Researcher: The target is an Hpt domain-containing protein from an Acidobacteriaceae bacterium, and the binder is a nanobody.

Target sequence: MKTISRIVQELLPAYLTARKHELPIMTDLLDASDFEQLRILGHNLKGSGRSFGLAELSRIGAALEHSAEQADPVSFTHELTRLRDYLDHAGSSQQPDEQQPDEGVA

Starting nanobody: EVQLVESGGGLVQAGESLRLSCAASGSLSGVDMMGWYRQPPGKQREGVAAILRDGTTIYAESVKGRFAISKANAKNTVYLQMNSLRPEDTAVYYCKVIGEDYDYWGQGTQVTVSS

The two are predicted to dock like this:
């Protein structure tokens, strides 16, 4: 499995901020049924998430892309909610080498 | 397979500018991110700037407002404009390209900023 280098960590806060700014843009595009642009945004999120070592974000991007390819607003809305939840929580603590869930933290 | 060649490094005085280029020998059509990284003397390699597939640019705080990354897709080239250079910007600068199943590093170009 390919591990994203710690080198990108210094760019991560600016990257996540830019992704938060895309949330209202995706909402507007969904309201306009612009699934072509939504597919592009999902595809780009999949790639950039992987580049920054954020595997869950990349998987969300892939799901957004797929939902847009199907022109499926219900599925897209579900994945957009998942994206919003991720960004609300990841903005404070996501790091490539730091994991908290399995070492006695409830 | 893609090879990356950096150019444009050199010796300059503090306050001056340099423009780095990174030319790819192959197609960049599947690229998700292109970026510049640097390794200062005696330190680990650190991220400087990145440009994403959609054109979004991202900068480390230490260079924000002074450096600008851009790309020319028709030339398979990414650039780093470095303005208001400081001695702490002295480093070997590396280009990196990341795609679906690959990442590539350039060989590096030296930038030295004298006070």
């Amino acid at each position: 499995m390919k591990t994203i280098s710690r080198i990108v960590q210094e760019l991560l806060p600016a990257y996540l901020t830019a992704r938060k700014h895309e949330l209202p843009i995706m909402t507007d595009l969904l309201d306009a049924s612009d699934f072509e642009q939504l597919r592009i945004l999902g595809h780009n999120l999949k790639g950039s998430g992987r580049s920054f070592g954020l595997a869950e974000l990349s998987r969300i991007g892939a799901a957004l892309e797929h939902s847009a390819e199907q022109a499926d607003p219900v599925s897209f809305t579900h994945e957009l909610t998942r994206l919003r939840d991720y960004l609300d929580h990841a903005g404070s603590s996501q790091q490539p080498d730091e994991q908290q869930p399995d070492e006695g933290v409830a | 397979e893609v090879q990356l060649v950096e150019s444009g490094g050199g010796l300059v005085q503090a306050g001056e500018s340099l423009r780095l280029s990174c030319a790819a020998s192959g197609s960049l059509s599947g690229v998700d991110m292109m970026g510049w990284y640097r390794q200062p003397p005696g330190k680990q390699r650190e991220g400087v700037a990145a440009i994403l597939r959609d054109g979004t640019t991202i900068y480390a705080e230490s260079v924000k407002g002074r450096f600008a990354i851009s790309k020319a897709n028709a030339k398979n080239t990414v650039y780093l404009q470095m303005n208001s250079l400081r001695p702490e910007d002295t480093a070997v600068y590396y280009c990196k390209v990341i795609g679906e199943d690959y990442d590539y590093w350039g060989q590096g170009t030296q930038v030295t900023v004298s006070s």

Where is the site?

Modeller: On the target's helices, within R6 to E22 and H43 to F52. Numbering is sequential along each chain, with no antibody scheme. Every structure and every effect on binding here is computed, not measured, with outcomes judged from the predicted interface.

Researcher: What happens with T56->F and I58->V in the nanobody's CDR2?

Modeller: The pair is predicted to weaken binding relative to the parent, meaning the best design so far. Binder T56 only grazes target A18 and R19, while I58 rests on target L11, A14, Y15 and F52. The new design has no reliable placement. Valine may cover that hydrophobic patch less well, but either change could be responsible.

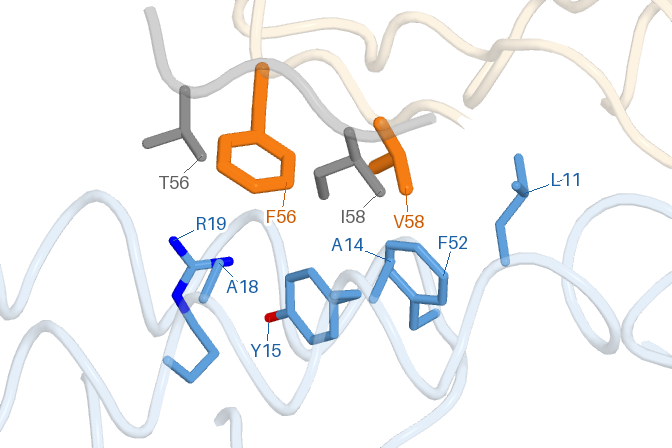
I58->V and T56->F near target L11, A14, Y15, A18, R19 and F52, with old side chains gray, new ones orange and target residues blue. Only one of the repeated predictions is pictured each time, with dashes for its possible hydrogen bonds; a bond that most other predictions lack is treated as absent in the text.

Researcher: And A50->P, also in CDR2?

Modeller: The calculation disfavors it. Alanine lightly touches target L11, and with proline the binding position is uncertain. Proline restricts the backbone and lacks an amide hydrogen, so it may distort the base of the loop.

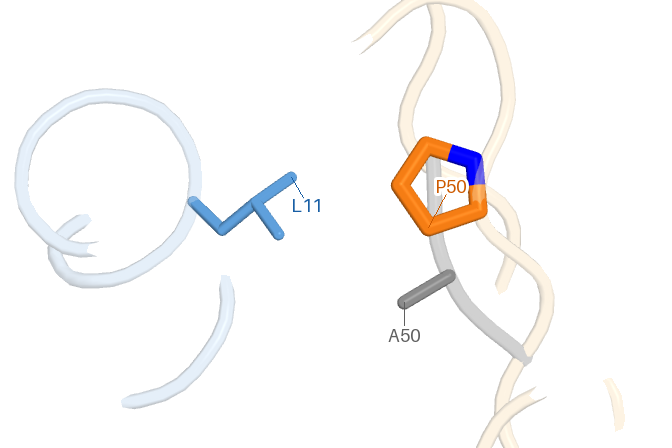
A50->P beside target L11.

Researcher: How about D32->E in CDR1 with T56->S?

Modeller: The predicted effect is negative. Binder D32 lies against target G47 and forms a salt bridge with R50. Glutamate keeps the charge but may be too long for that geometry. No dependable complex emerges, though, and the serine could contribute.

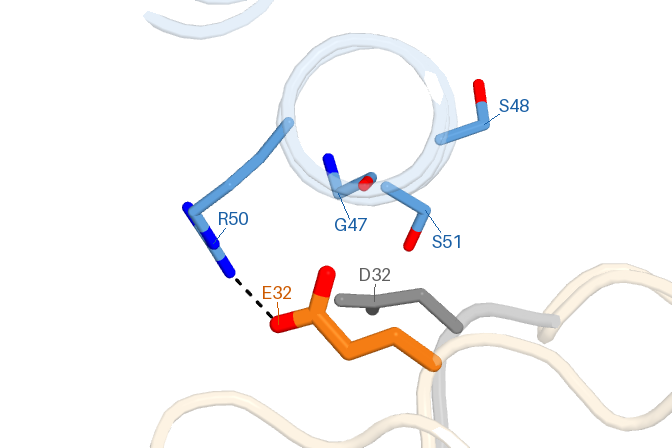
D32->E with target G47, S48, R50 and S51.

Researcher: What do R53->S and T56->Y do in CDR2?

Modeller: They are predicted to weaken binding. Binder R53 leans on target H43 and N44, which a short serine might not reach, while tyrosine adds bulk at the interface's edge. The new contacts are too uncertain to read.

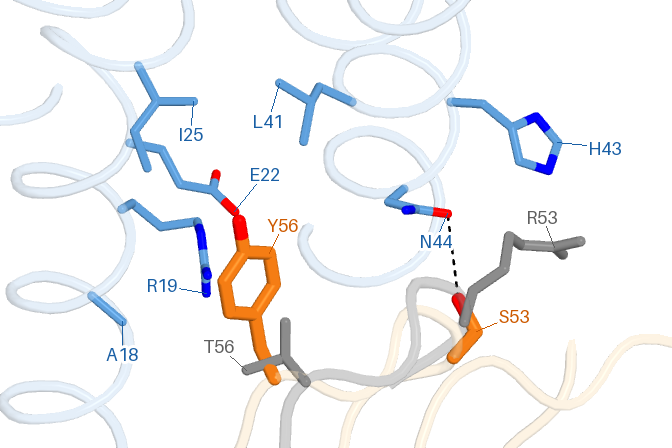
T56->Y and R53->S near target A18, R19, H43 and N44.

Researcher: What about A50->G with L52->I, in the same loop?

Modeller: This design is disfavored by the calculation. Binder L52 sits against target Y15 and S48, and the variant finds no convincing fit. Isoleucine branches closer to the backbone, and glycine removes the methyl near target L11; either might disturb the packing.

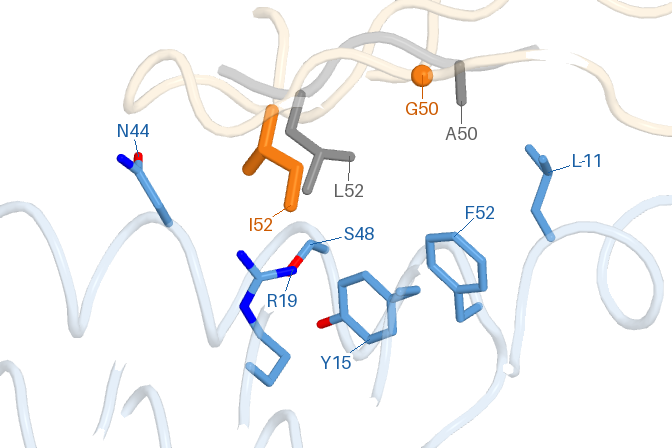
L52->I and A50->G among target L11, Y15, S48 and F52.

Researcher: And D54->M with T56->I, again in CDR2?

Modeller: Binding is predicted to weaken, so the starting design remains the parent. Binder D54 is close to the similarly negative target E22. Methionine should remove that repulsion, yet the design cannot be placed reliably, and the contacts don't say why.

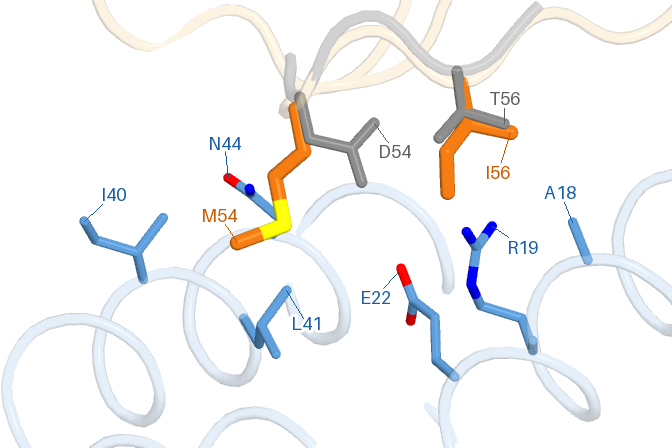
D54->M and T56->I laid onto the parent's pose, near target A18, R19 and E22.

Researcher: What does I98->D in CDR3 do?

Modeller: It is predicted to strengthen binding greatly, and this design becomes the parent. Both side chains rest against target S51. Elsewhere, binder A60 gains contact with target E10, while binder I58 loses target L11. A short carboxylate can accept a hydrogen bond from serine and plausibly suits this polar spot better, although the contacts don't explain so large a gain.

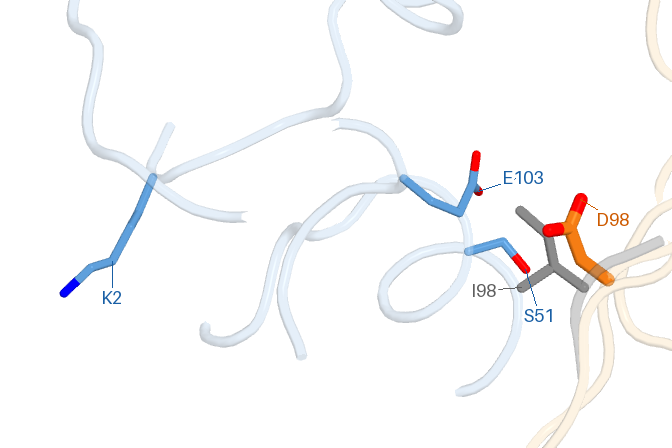
I98->D with target K2, S51 and E103.

Researcher: From that parent, how do D32->G and the CDR2 change Y59->F fare?

Modeller: Their predicted effect is negative. Glycine gives up target G47 and the salt bridge to R50, whereas either ring at binder position 59 just brushes target E10, L11 and A14. Binder D98 gains a hydrogen bond to target S51, but binder Q44 loses one to target R6, and binder E100 stops packing against R50. The missing salt bridge is a likely cost, though it isn't isolated.

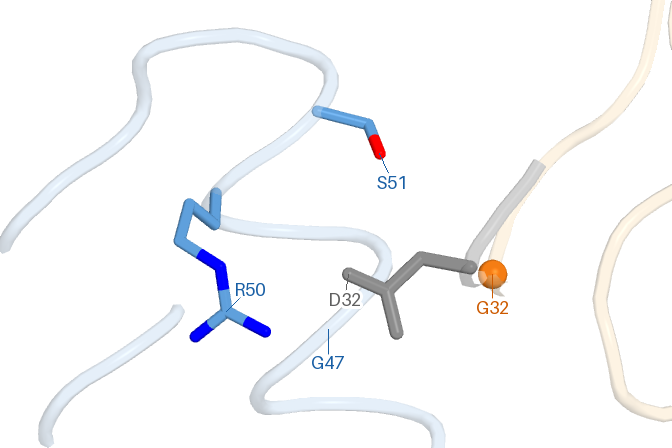
D32->G beside target G47, R50 and S51.

Researcher: And I58->M alone?

Modeller: Predicted binding is essentially unchanged, and the parent stays. Methionine covers target A14, Y15 and F52 as isoleucine does, suggesting some latitude in hydrophobic shape. Binder Q44 and A60 lose their contacts with target R6 and E10 at no evident net cost.

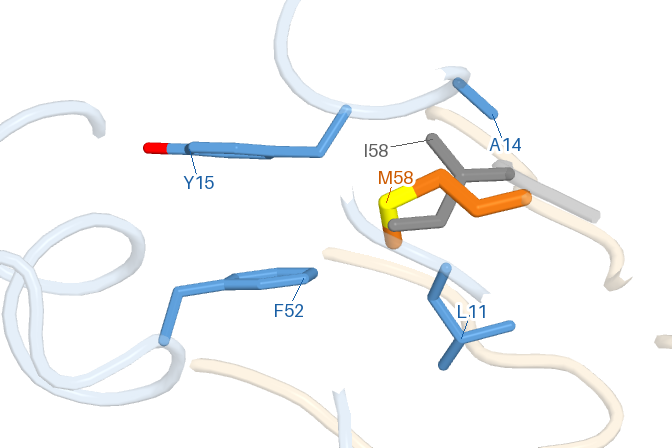
I58->M against target L11, A14, Y15 and F52.

Researcher: What about D32->S with K96->Y in CDR3?

Modeller: The calculation strongly disfavors them. Serine has no charge to pair with target R50, and tyrosine puts a bulky ring where lysine only skims target I7. Without a trustworthy complex or separate changes, the cost can't be apportioned.

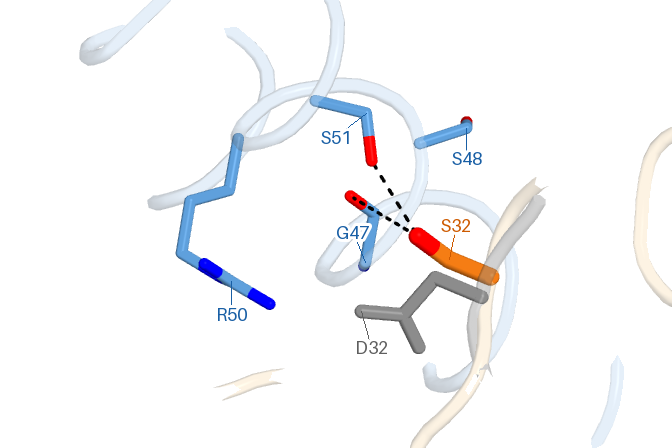
D32->S near target G47, S48, R50 and S51.

Researcher: What does D32->R do by itself?

Modeller: It is predicted to weaken binding sharply. The acidic partner of target R50 becomes a long, positive side chain, and the nanobody has no clear placement. Repulsion and crowding near target G47 are plausible causes. A preference for a short acid fits all the designs altered here.

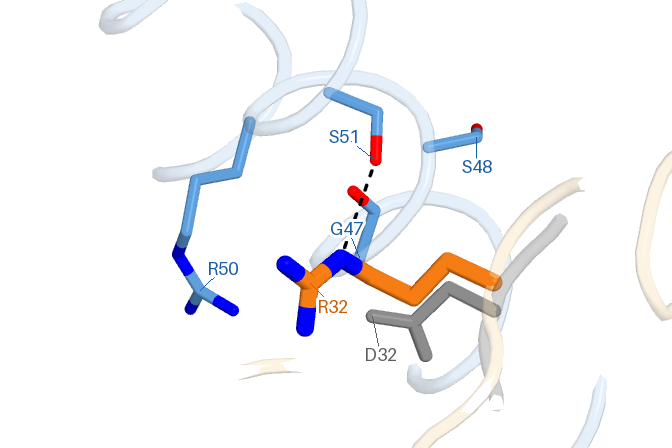
D32->R near target G47, S48, R50 and S51.

Researcher: And L52->M together with K96->Y?

Modeller: The predicted effect is strongly negative. Methionine keeps target Y15 but trades S48 for F52, and tyrosine settles against target I4 and V8. Binder R45 and I58 also pick up target I7 and L11, respectively, and binder D98 hydrogen-bonds to target S51. These added contacts don't explain the result. Both designs containing Y96 fare much worse, which casts suspicion on it without proving the case.

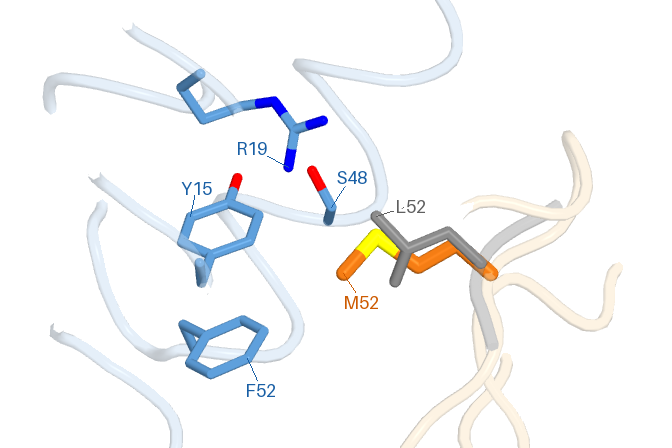
L52->M among target Y15, R19, S48 and F52.

Researcher: How do S29->F in CDR1 and E100->S in CDR3 fare?

Modeller: They are favored by the calculation, and both carry forward into the new parent. Binder position 29 has no stable target contact before or after, and serine only grazes target R50, where glutamate packs. Binder R53 gains target H43, and binder I58 exchanges target F52 for L11. The benefit may be indirect, perhaps through loop shape, and neither change can claim it alone.

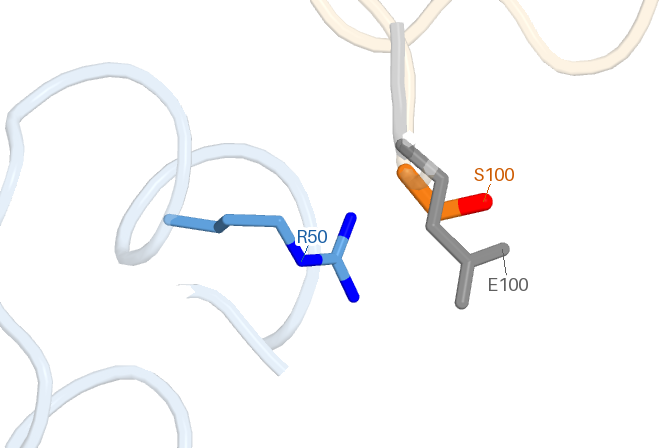
E100->S beside target R50.

Researcher: What about I58->L with G99->E in CDR3?

Modeller: The predicted effect is about neutral, so neither is kept. Leucine retains target A14 and Y15 and swaps L11 for F52. Glutamate loses glycine's faint contact with target R50, while binder D54 gains a salt bridge to target R19. Position 58 again seems to tolerate a similarly sized hydrophobic residue.

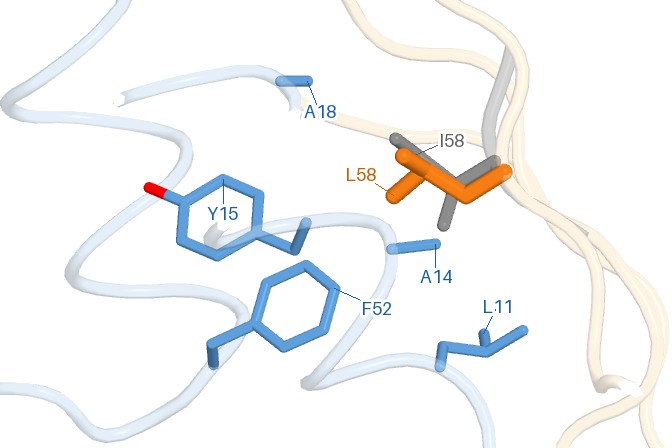
I58->L against target L11, A14, Y15, A18 and F52.

Researcher: And F29->G with M33->I, both in CDR1?

Modeller: Binding is predicted to weaken greatly. Binder M33 nestles against target S51 and F52, whereas F29 has no lasting partner. The variant's position is unresolved. Branched isoleucine may fit poorly where methionine bends into place, or glycine may loosen the loop.

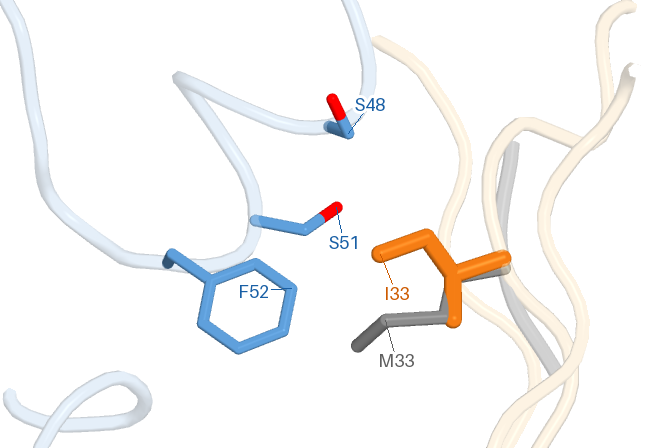
M33->I with target S48, S51 and F52.

Researcher: What about M33->N on its own?

Modeller: It is heavily disfavored by the calculation. Methionine's packing on target S51 and F52 gives way to no credible arrangement. Asparagine is shorter and polar, so this single change suggests that the spot needs nonpolar reach, consistent with the isoleucine design.

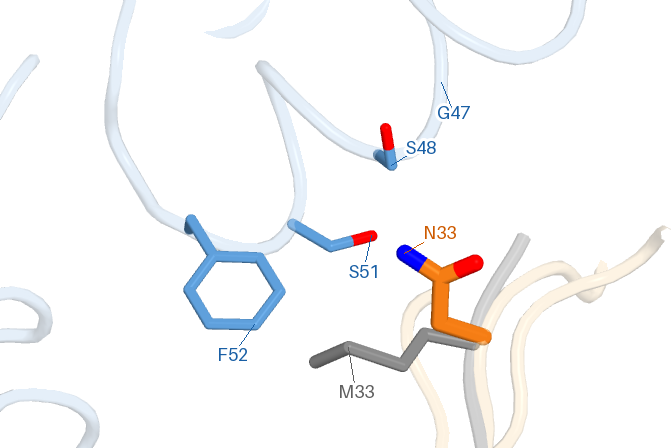
M33->N laid onto the parent's pose, near target G47, S48, S51 and F52.

Researcher: What does R53->G do?

Modeller: It is predicted to weaken binding. Arginine lies along target H43 and N44, while glycine scarcely reaches N44. Binder L52 also loses target S48, and binder I58 shifts from target L11 to F52. The long side chain probably helps seat CDR2, which also fits the earlier serine design.

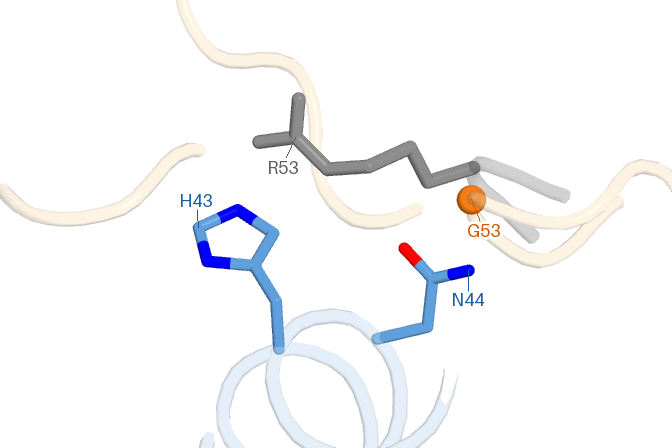
R53->G beside target H43 and N44.

Researcher: And D98->E?

Modeller: The predicted effect is large and negative. In this parent, aspartate hydrogen-bonds to target S51; with glutamate, no reliable complex is found. The charge is the same, so the extra length is the likely problem. Together with isoleucine's result, that points to a need for both polarity and short reach.

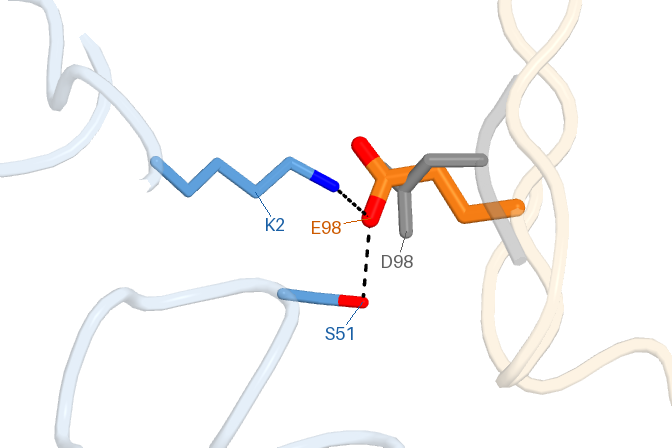
D98->E with target K2 and S51.

Researcher: Which design is best overall?

Modeller: The one carrying S29->F, I98->D and E100->S. Together these are predicted to strengthen binding greatly over the start, with moderate confidence in the modelled interface.

Final sequence: EVQLVESGGGLVQAGESLRLSCAASGSLFGVDMMGWYRQPPGKQREGVAAILRDGTTIYAESVKGRFAISKANAKNTVYLQMNSLRPEDTAVYYCKVDGSDYDYWGQGTQVTVSS

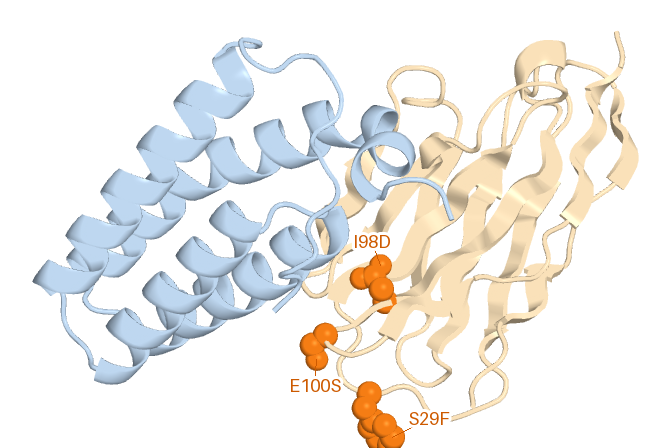
The whole final complex, with the target pale blue, the binder pale orange and side chains that differ from the start as orange spheres.

Researcher: So what does this target want from a binder?

Modeller: The predictions favor short acids at binder positions 32 and 98, pairing with target R50 and hydrogen-bonding to target S51, respectively. They favor flexible, nonpolar M33 against target S51 and F52, and long R53 along target H43 and N44. Around target Y15, they support keeping binder L52 and a hydrophobic residue at 58, where isoleucine, methionine and leucine appear comparable. F29 and S100 are supported only as a pair. Framework Y37 and W105 rest on target I7, but no design varies them.

The calculation argues against lengthening D98, reversing the charge of D32, making position 33 short and polar, stripping R53 of its side chain or putting proline at 50. Replacements for T56 and tyrosine at 96 are also disfavored, though only ever alongside other changes.